The target is an alkyl sulfatase dimerization domain-containing protein from Mesorhizobium.

Target sequence: MNKGATLDDVLRSVKVPAEVLAKAYLLPKYDDPEFLVRSIYHFYAGWFDGNPVHLKPAPATDLALELAGLVGGARKLAERAAALSEAGQSRLAVQLVEFASAAAPDDPGIQVARAAVLRTCIDCESSLMGKAFLAVYEREAEQRAKR

Starting antibody Fv, numbered sequentially along each chain (H: marks heavy, L: marks light, and target residues have no prefix): VH: DVQLQESGPSLVKPSQTLSLTCSVTGDSITNQGWSWIRKFPGNRLEYMGYVAKDGSATYNPSLKSRISITRDTSKNQYYLDLNSVTTEDTATYYCANEDLEYWGQGTLVTVSA VL: DIVLTQSPATLSVTPGNSVSLSCRASQSVAVFLHWYQQKSHESPRLLIKYTKLLESGIPSRFSGSGSGTDFTLSINSVETEDFGMYFCQQSLGDIYTFGGGTKLEIK

The two are predicted to dock like this:
Amino acid sequence: MNKGATLDDVLRSVKVPAEVLAKAYLLPKYDDPEFLVRSIYHFYAGWFDGNPVHLKPAPATDLALELAGLVGGARKLAERAAALSEAGQSRLAVQLVEFASAAAPDDPGIQVARAAVLRTCIDCESSLMGKAFLAVYEREAEQRAKR
Amino acid sequence: DVQLQESGPSLVKPSQTLSLTCSVTGDSITNQGWSWIRKFPGNRLEYMGYVAKDGSATYNPSLKSRISITRDTSKNQYYLDLNSVTTEDTATYYCANEDLEYWGQGTLVTVSA
Amino acid sequence: DIVLTQSPATLSVTPGNSVSLSCRASQSVAVFLHWYQQKSHESPRLLIKYTKLLESGIPSRFSGSGSGTDFTLSINSVETEDFGMYFCQQSLGDIYTFGGGTKLEIK
Repeated sequence: MNKGATLDDVLRSVKVPAEVLAKAYLLPKYDDPEFLVRSIYHFYAGWFDGNPVHLKPAPATDLALELAGLVGGARKLAERAAALSEAGQSRLAVQLVEFASAAAPDDPGIQVARAAVLRTCIDCESSLMGKAFLAVYEREAEQRAKR
Repeated sequence: DVQLQESGPSLVKPSQTLSLTCSVTGDSITNQGWSWIRKFPGNRLEYMGYVAKDGSATYNPSLKSRISITRDTSKNQYYLDLNSVTTEDTATYYCANEDLEYWGQGTLVTVSA
Repeated sequence: DIVLTQSPATLSVTPGNSVSLSCRASQSVAVFLHWYQQKSHESPRLLIKYTKLLESGIPSRFSGSGSGTDFTLSINSVETEDFGMYFCQQSLGDIYTFGGGTKLEIK
């Protein structure tokens, strides 16, 4: 692994060779090549992924409130996330809707939007492990929407 | 249960100020925001504005120079003042909570010479 | 302002049949779209909030769907008590707006 490459750089440039995927000790743990690459990166490079914002990040709620303020409110973050989701950019949509939820967690409409964005991401996800992780947060959003 | 009741004149002359009161029972008006909505002849609904939980008010820009929404927490009431009315302000006026879940009965206000 | 356009303006239906009412927004409102019923001489009554959440006490024959700019209120097996006006309302912006309404009447 090249020194100084970020996790994002590795994910964009490296495909996992078939011979690595065939190794029995890797296959039972991973059903998605991206999860495998992340695990190999962690093994060789350690916990830090080369992104300086991940060294000592600000609290997520503080960032969410700043972003909500810049765009005119948490509902507008949720609307933008919904638009990205409809355009097929589900991973980006999930990031934005999670900021909307962090900025205004008790807004039932934001939780309805969050559940919908997560559902779309789940439907496009090929990994059973990935679907299972996302489904937890979809159910959380559905419960918060009913409060 | 939250209940809202509008009160005020049913007839106002042009150029005068239309003043309405909404009396709220079943909850303190400091616990949320409260809205005014009107319905014109022909079934068109217009959101007029609201007073927030902290007492600040937000108004529909189409009314901003003429409208005032205030509250009196000791009476558990909030108020609508609409200045310089014309016959085009003839409508049924409703009070409601911030999420428009609870509505008053509505009061018809006619603006006529 | 976000303009909400409802169609049709009037819908005539025989009780027992199912109907769908349309609301279209001039720009995306995501899920921040709500439905109200108003019968003669009554105040508006909230039916559906945030596109699809049924308000407490509303019969399950009512349902909502859609997202973004296109929304539908569906009534399965219309009952005589369902006749009246139906309005959609958006809450994405600071100032809410309403659709022009659909009149549901007996055929």

Every structure and binding outcome here comes from a computational prediction, not a measurement.

What does L:S28T+L:A30P+L:Y50S do to the starting design? It brings a large predicted loss, leaving no reliable placement on the target. Originally, L:Ser28 hydrogen-bonds to Glu79, L:Ala30 rests against that same glutamate, and L:Tyr50 covers Pro108, Gly109 and Val112. Serine cannot cover a surface as a ring does, and proline may distort CDR-L1, but their effects cannot be separated here.

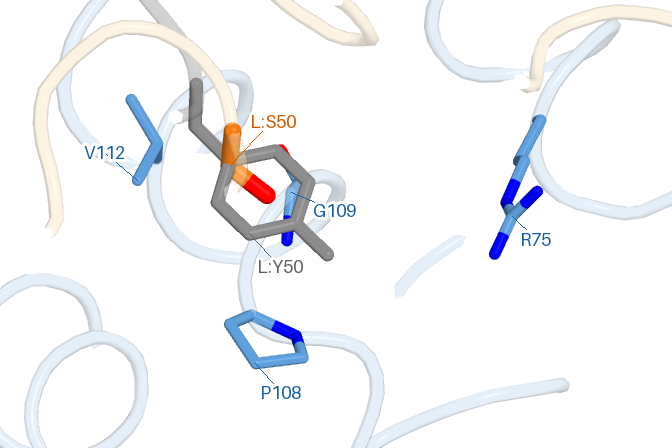
L:Y50S beside Arg75, Pro108, Gly109 and Val112, with the old side chain in gray, the new one in orange and target residues in blue. Dashes in these pictures mark polar contacts in a single prediction; the discussion ignores those that don't recur across predictions.

How does L:S28A fare? Predicted binding is essentially unchanged, and the starting design remains the current lead. Alanine lacks the hydroxyl that hydrogen-bonds to Glu79 but still touches that residue, which suggests the bond contributes little.

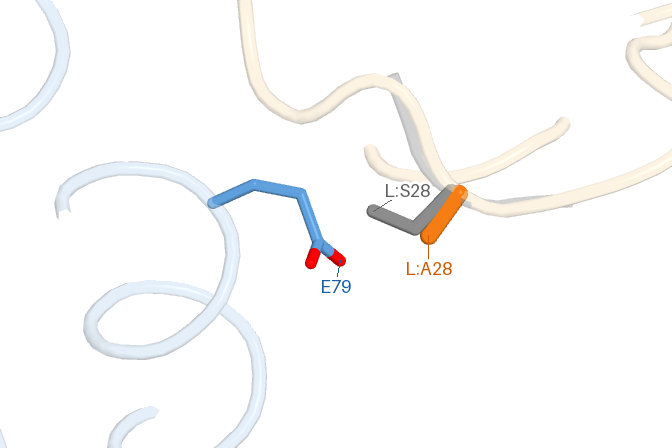
L:S28A next to Glu79.

What happens with L:S28G+L:Y50R+L:L92P? The result is a large predicted loss, with no trustworthy bound structure. The variant replaces the ring over Pro108, Gly109 and Val112 with a flexible, charged chain, and removes L:Leu92, which leans on Arg75 and Glu79 from CDR-L3. Arginine may suit that nonpolar patch poorly, while glycine and proline could reshape their loops.

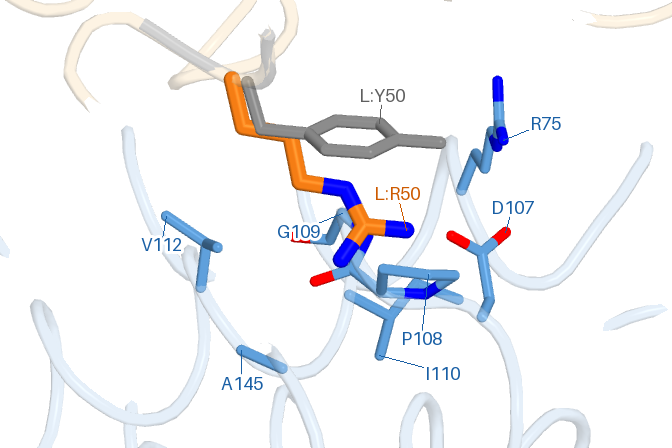
L:Y50R overlaid on the earlier design's pose, near Arg75, Pro108, Gly109 and Val112.

What about L:A30S? This substitution alone causes a large predicted loss. Alanine's methyl group sits against Glu79, and with serine the antibody has no dependable position. An added hydroxyl could be costly to bury without a partner, but the contacts do not explain so strong an effect.

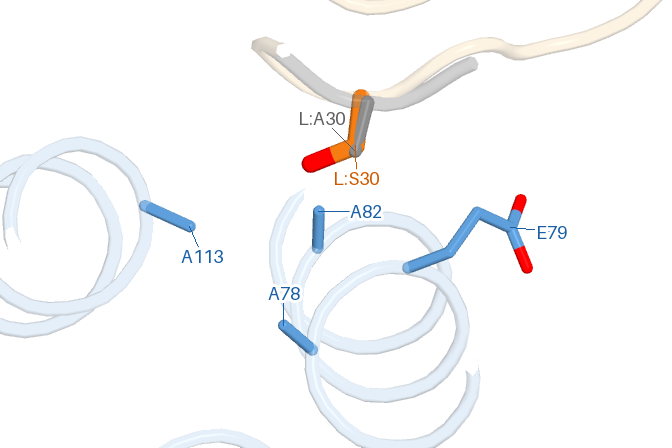
L:A30S among Ala78, Glu79, Ala82 and Ala113.

Where does L:L33F+L:Y50W+L:L92K take the design? It gives a predicted gain and becomes the current lead. In CDR-L2, L:Trp50 keeps tyrosine's contacts with Pro108, Gly109 and Val112 and also reaches Arg75. A broad indole plausibly suits the flat spot that glycine leaves on a helix, and aromatic rings often pair well with arginine. L:Lys92 only grazes Glu79, where leucine met both Arg75 and Glu79, and L:Phe33, like the leucine before it, makes no lasting target contact.

The neighbors shift too. L:Ser28 moves its hydrogen bond from Glu79 to Glu86, L:Phe32 picks up Glu79 and Ala113, L:Ala30 leaves Glu79, and L:Val31 leaves Gly109. All three substitutions carry forward, and none can be credited alone.

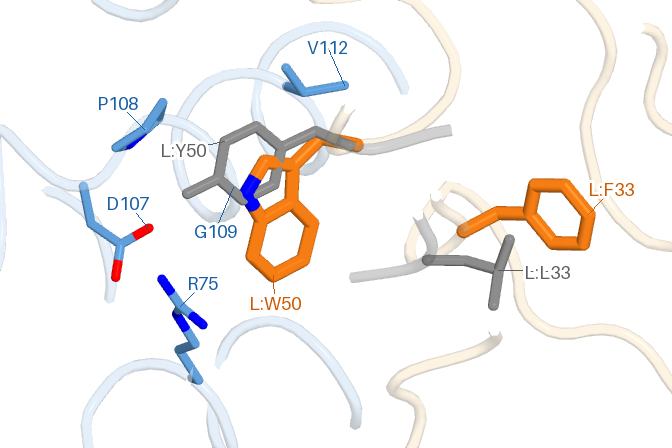
L:Y50W and L:L33F, shown with Arg75, Pro108, Gly109 and Val112.

How does the current lead respond to L:S28Y+L:W50Y+L:G93R? With a large predicted loss, and no convincing complex. Serine's hydrogen bond to Glu86 is given up, and the ring reaching Arg75 shrinks. L:Gly93 in CDR-L3 hydrogen-bonds to Glu79 through its backbone, a close approach that arginine may obstruct. The starting design docks with L:Tyr50, so that reversion seems unlikely to be the whole story.

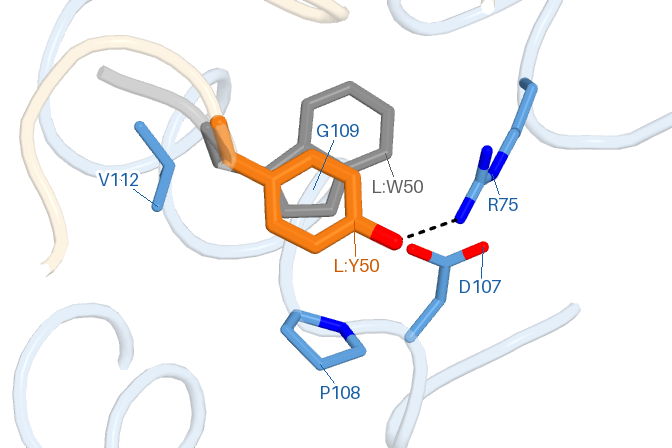
L:W50Y near Arg75, Pro108, Gly109 and Val112.

What comes of H:D99W+L:V31F+L:G93V? The predicted loss is large, and the binding geometry becomes uncertain. H:Asp99 in CDR-H3 forms a salt bridge with Arg75 that neutral tryptophan cannot make. Phenylalanine may also be too big where L:Val31 meets Val112 and Ala113, and valine may disturb the backbone bond from L:Gly93 to Glu79.

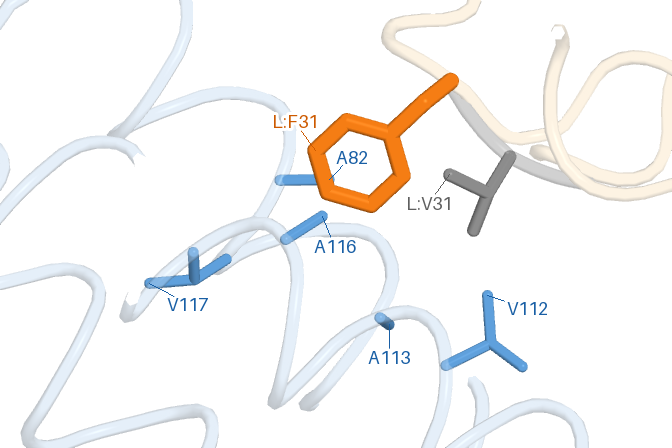
L:V31F with Ala82, Val112, Ala113, Ala116 and Val117.

Does L:L53I change anything? It produces a predicted loss. L:Leu53 in CDR-L2 touches both Val112 and Ala145, whereas isoleucine keeps only Val112. The two side chains are equal in size and similarly hydrophobic, so shape is the likely cause: isoleucine branches closer to the backbone and appears not to span the gap.

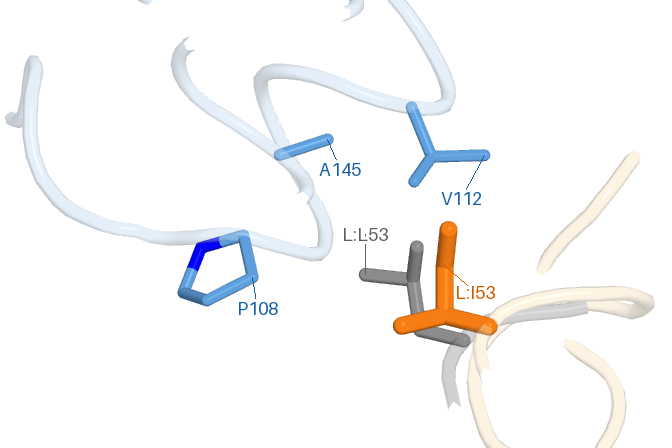
L:L53I alongside Pro108, Val112 and Ala145.

And L:V31L+L:L53R+L:G93D? A large predicted loss follows, without a credible docking arrangement. Arginine puts a charge where L:Leu53 meets nonpolar Val112 and Ala145, and aspartate brings a negative charge to the position that bonds with negative Glu79. Leucine may also crowd the spot L:Val31 occupies against Val112 and Ala113. Any of these could contribute.

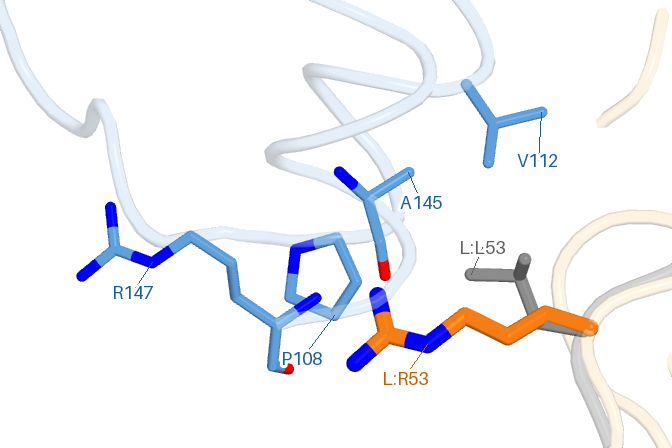
L:L53R superimposed on the earlier design's pose, with Pro108, Val112, Ala145 and Arg147.

What is the effect of H:T58Y+L:F33L+L:K52H? This variant shows a large predicted loss and cannot be placed reliably. None of H:Thr58 in CDR-H2, L:Phe33 in CDR-L1 or L:Lys52 in CDR-L2 consistently touches the target, so the contacts offer no explanation. An indirect effect on loop shape is possible.

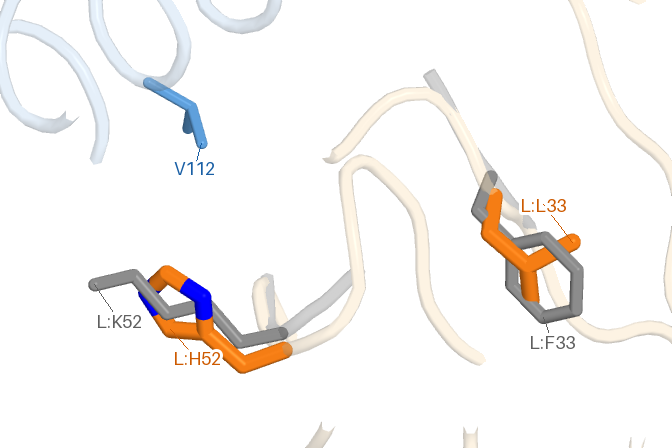
L:K52H and L:F33L laid onto the earlier design's pose, with Val112.

What does L:W50A do by itself? It leads to a large predicted loss, with no well-defined complex. A methyl group cannot replace the indole lying across Arg75, Pro108, Gly109 and Val112. Because nothing else changes, this is direct evidence that the modelled interface depends on L:Trp50, probably for the surface it covers.

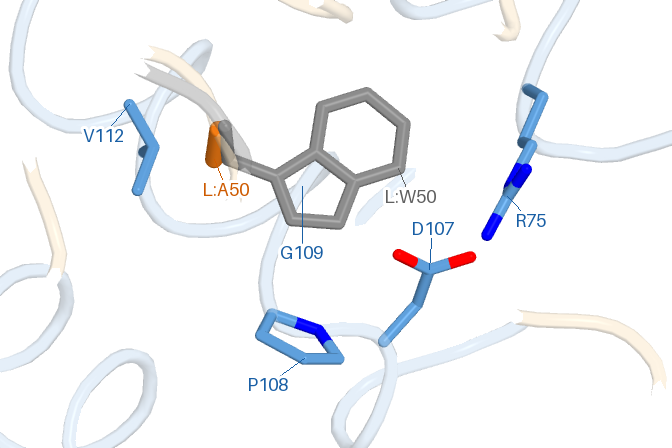
L:W50A facing Arg75, Pro108, Gly109 and Val112.

What does L:K52H do by itself? It yields a predicted gain and joins the current lead. Lysine has no steady partner on the target, but histidine settles against Val112, which L:Val31, L:Trp50 and L:Leu53 also touch. A compact, mostly neutral ring probably suits this nonpolar spot better than a long, charged chain. The predicted loss with H:T58Y+L:F33L+L:K52H therefore seems to stem from one or both of the other substitutions, or from the combination.

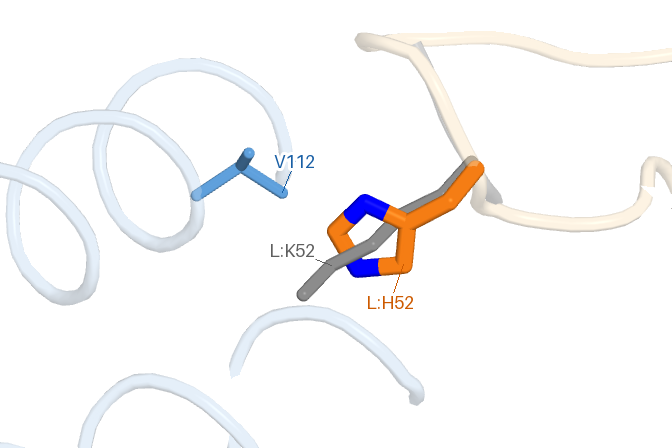
L:K52H next to Val112.

How does L:F32H+L:W50S+L:H52Y compare? It registers a large predicted loss, and its position on the target is unresolved. Serine removes the indole over Arg75, Pro108, Gly109 and Val112, which may be enough, judging by L:W50A. Histidine also makes a more polar replacement for L:Phe32 against Ala78, Glu79 and Ala113. Whether tyrosine could stand in for L:His52 at Val112 remains open.

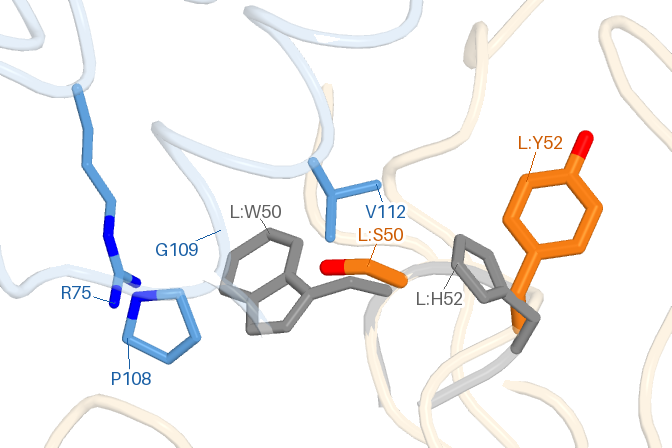
L:H52Y and L:W50S overlaid on the earlier design's pose, near Arg75, Pro108, Gly109 and Val112.

What follows from L:S91K? The outcome is a predicted loss. L:Ser91 in CDR-L3 only brushes Glu79 in the current lead, while lysine places its positive charge close to Arg75. Repulsion is the likely reason: an acidic residue nearby does not make a site suitable for lysine when an arginine is also in reach.

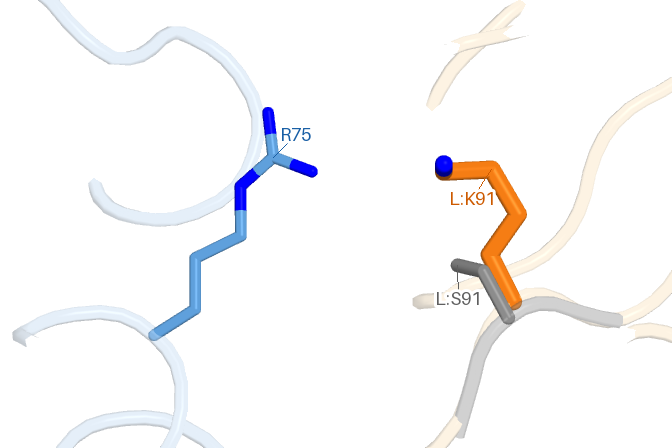
L:S91K beside Arg75.

How does H:D99Q+L:F32L+L:K92R turn out? It gives a large predicted loss, with no reliable bound arrangement. Glutamine is polar but lacks the charge for aspartate's salt bridge to Arg75, and leucine lacks the flat ring that L:Phe32 sets against Ala78, Glu79 and Ala113. Arginine preserves the charge of L:Lys92, which hardly meets Glu79, so it looks the mildest substitution, though none is isolated.

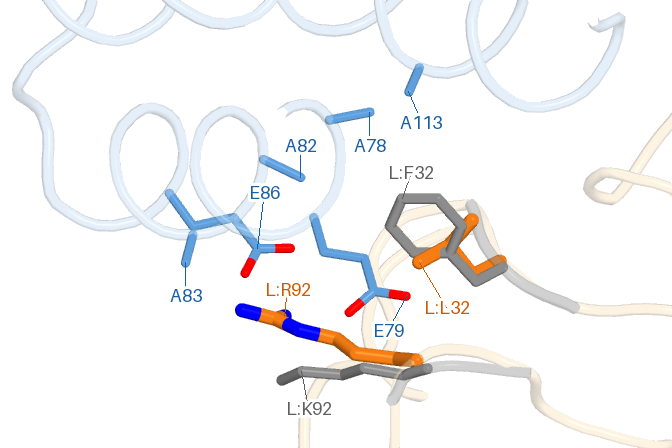
L:F32L and L:K92R superimposed on the earlier design's pose, with Ala78, Glu79, Ala82, Glu86 and Ala113.

What about H:D99L+L:W50Y+L:G93A? The predicted loss is large, and no clear binding mode emerges. Arg75 stands to lose both its salt bridge with H:Asp99 and its contact with the L:Trp50 indole. Even alanine's methyl group might also hinder the backbone bond from L:Gly93 to Glu79.

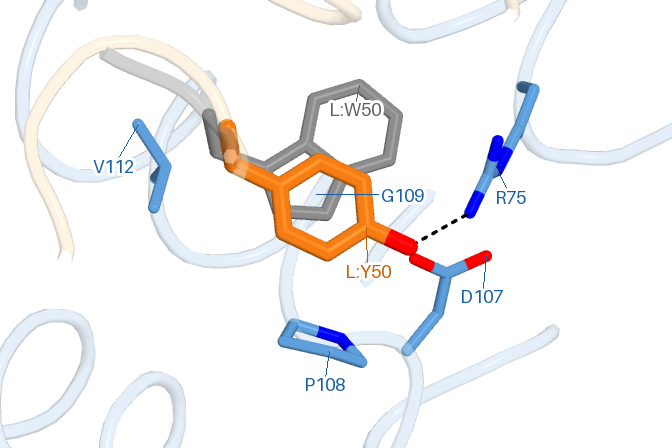
L:W50Y with Arg75, Asp107, Pro108, Gly109 and Val112.

What happens with L:V31L+L:F32Y+L:K92T? There is a large predicted loss, and the antibody's placement is uncertain. L:Val31 sits against Val112 and Ala113, and L:Phe32 against Ala78, Glu79 and Ala113, perhaps too snugly to accept an extra carbon or hydroxyl. Threonine replaces a lysine that only skims Glu79, but it removes a charge and could matter too.

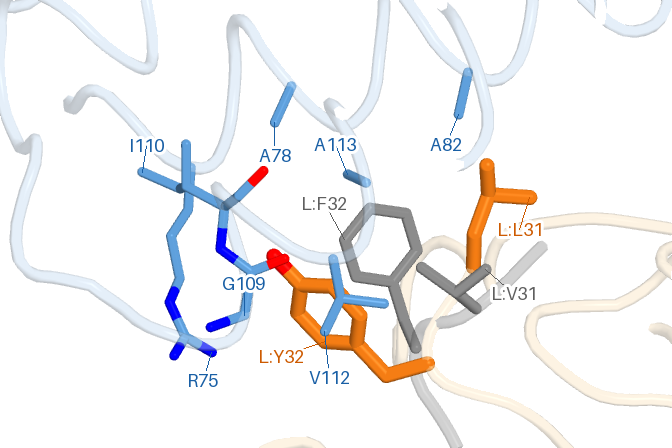
L:F32Y and L:V31L among Arg75, Ala78, Ala82, Val112 and Ala113.

The best design overall carries L:L33F+L:Y50W+L:K52H+L:L92K. It shows a large predicted gain over the start, with moderate confidence in its modelled interface.

Final sequence: VH: DVQLQESGPSLVKPSQTLSLTCSVTGDSITNQGWSWIRKFPGNRLEYMGYVAKDGSATYNPSLKSRISITRDTSKNQYYLDLNSVTTEDTATYYCANEDLEYWGQGTLVTVSA VL: DIVLTQSPATLSVTPGNSVSLSCRASQSVAVFFHWYQQKSHESPRLLIKWTHLLESGIPSRFSGSGSGTDFTLSINSVETEDFGMYFCQQSKGDIYTFGGGTKLEIK

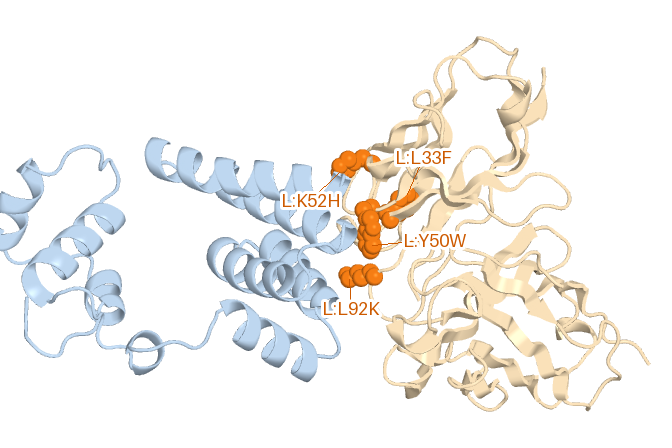
The whole final complex, with the target in pale blue, the binder in pale orange and side chains that differ from the start as orange spheres.

So what does this target want from a binder? The predictions favor close cover of the nonpolar helical patch at Pro108, Gly109, Val112 and Ala113, supplied by the light chain. Single substitutions support a broad aromatic at L:Trp50, a compact ring at L:His52, and the reach of L:Leu53 toward Ala145. L:Val31 and L:Phe32 complete the hydrophobic surface, and L:Phe33 may help indirectly, though the evidence for these comes from combined substitutions.

Around that patch, the predictions favor matched polar partners: acidic H:Asp99 for Arg75, acidic L:Asp94 for Lys76, and the backbone of L:Gly93 for Glu79. Of these, L:Asp94 is never varied, and the others change only in combinations. L:Ser28 hydrogen-bonds to Glu86, although its earlier bond to Glu79 appears dispensable.

The predictions disfavor shrinking L:Trp50, putting a positive charge near Arg75 at L:Ser91, and, at least in the starting design, replacing L:Ala30 with serine. Less directly, they argue against neutralizing H:Asp99 or adding bulk at L:Val31 and L:Gly93.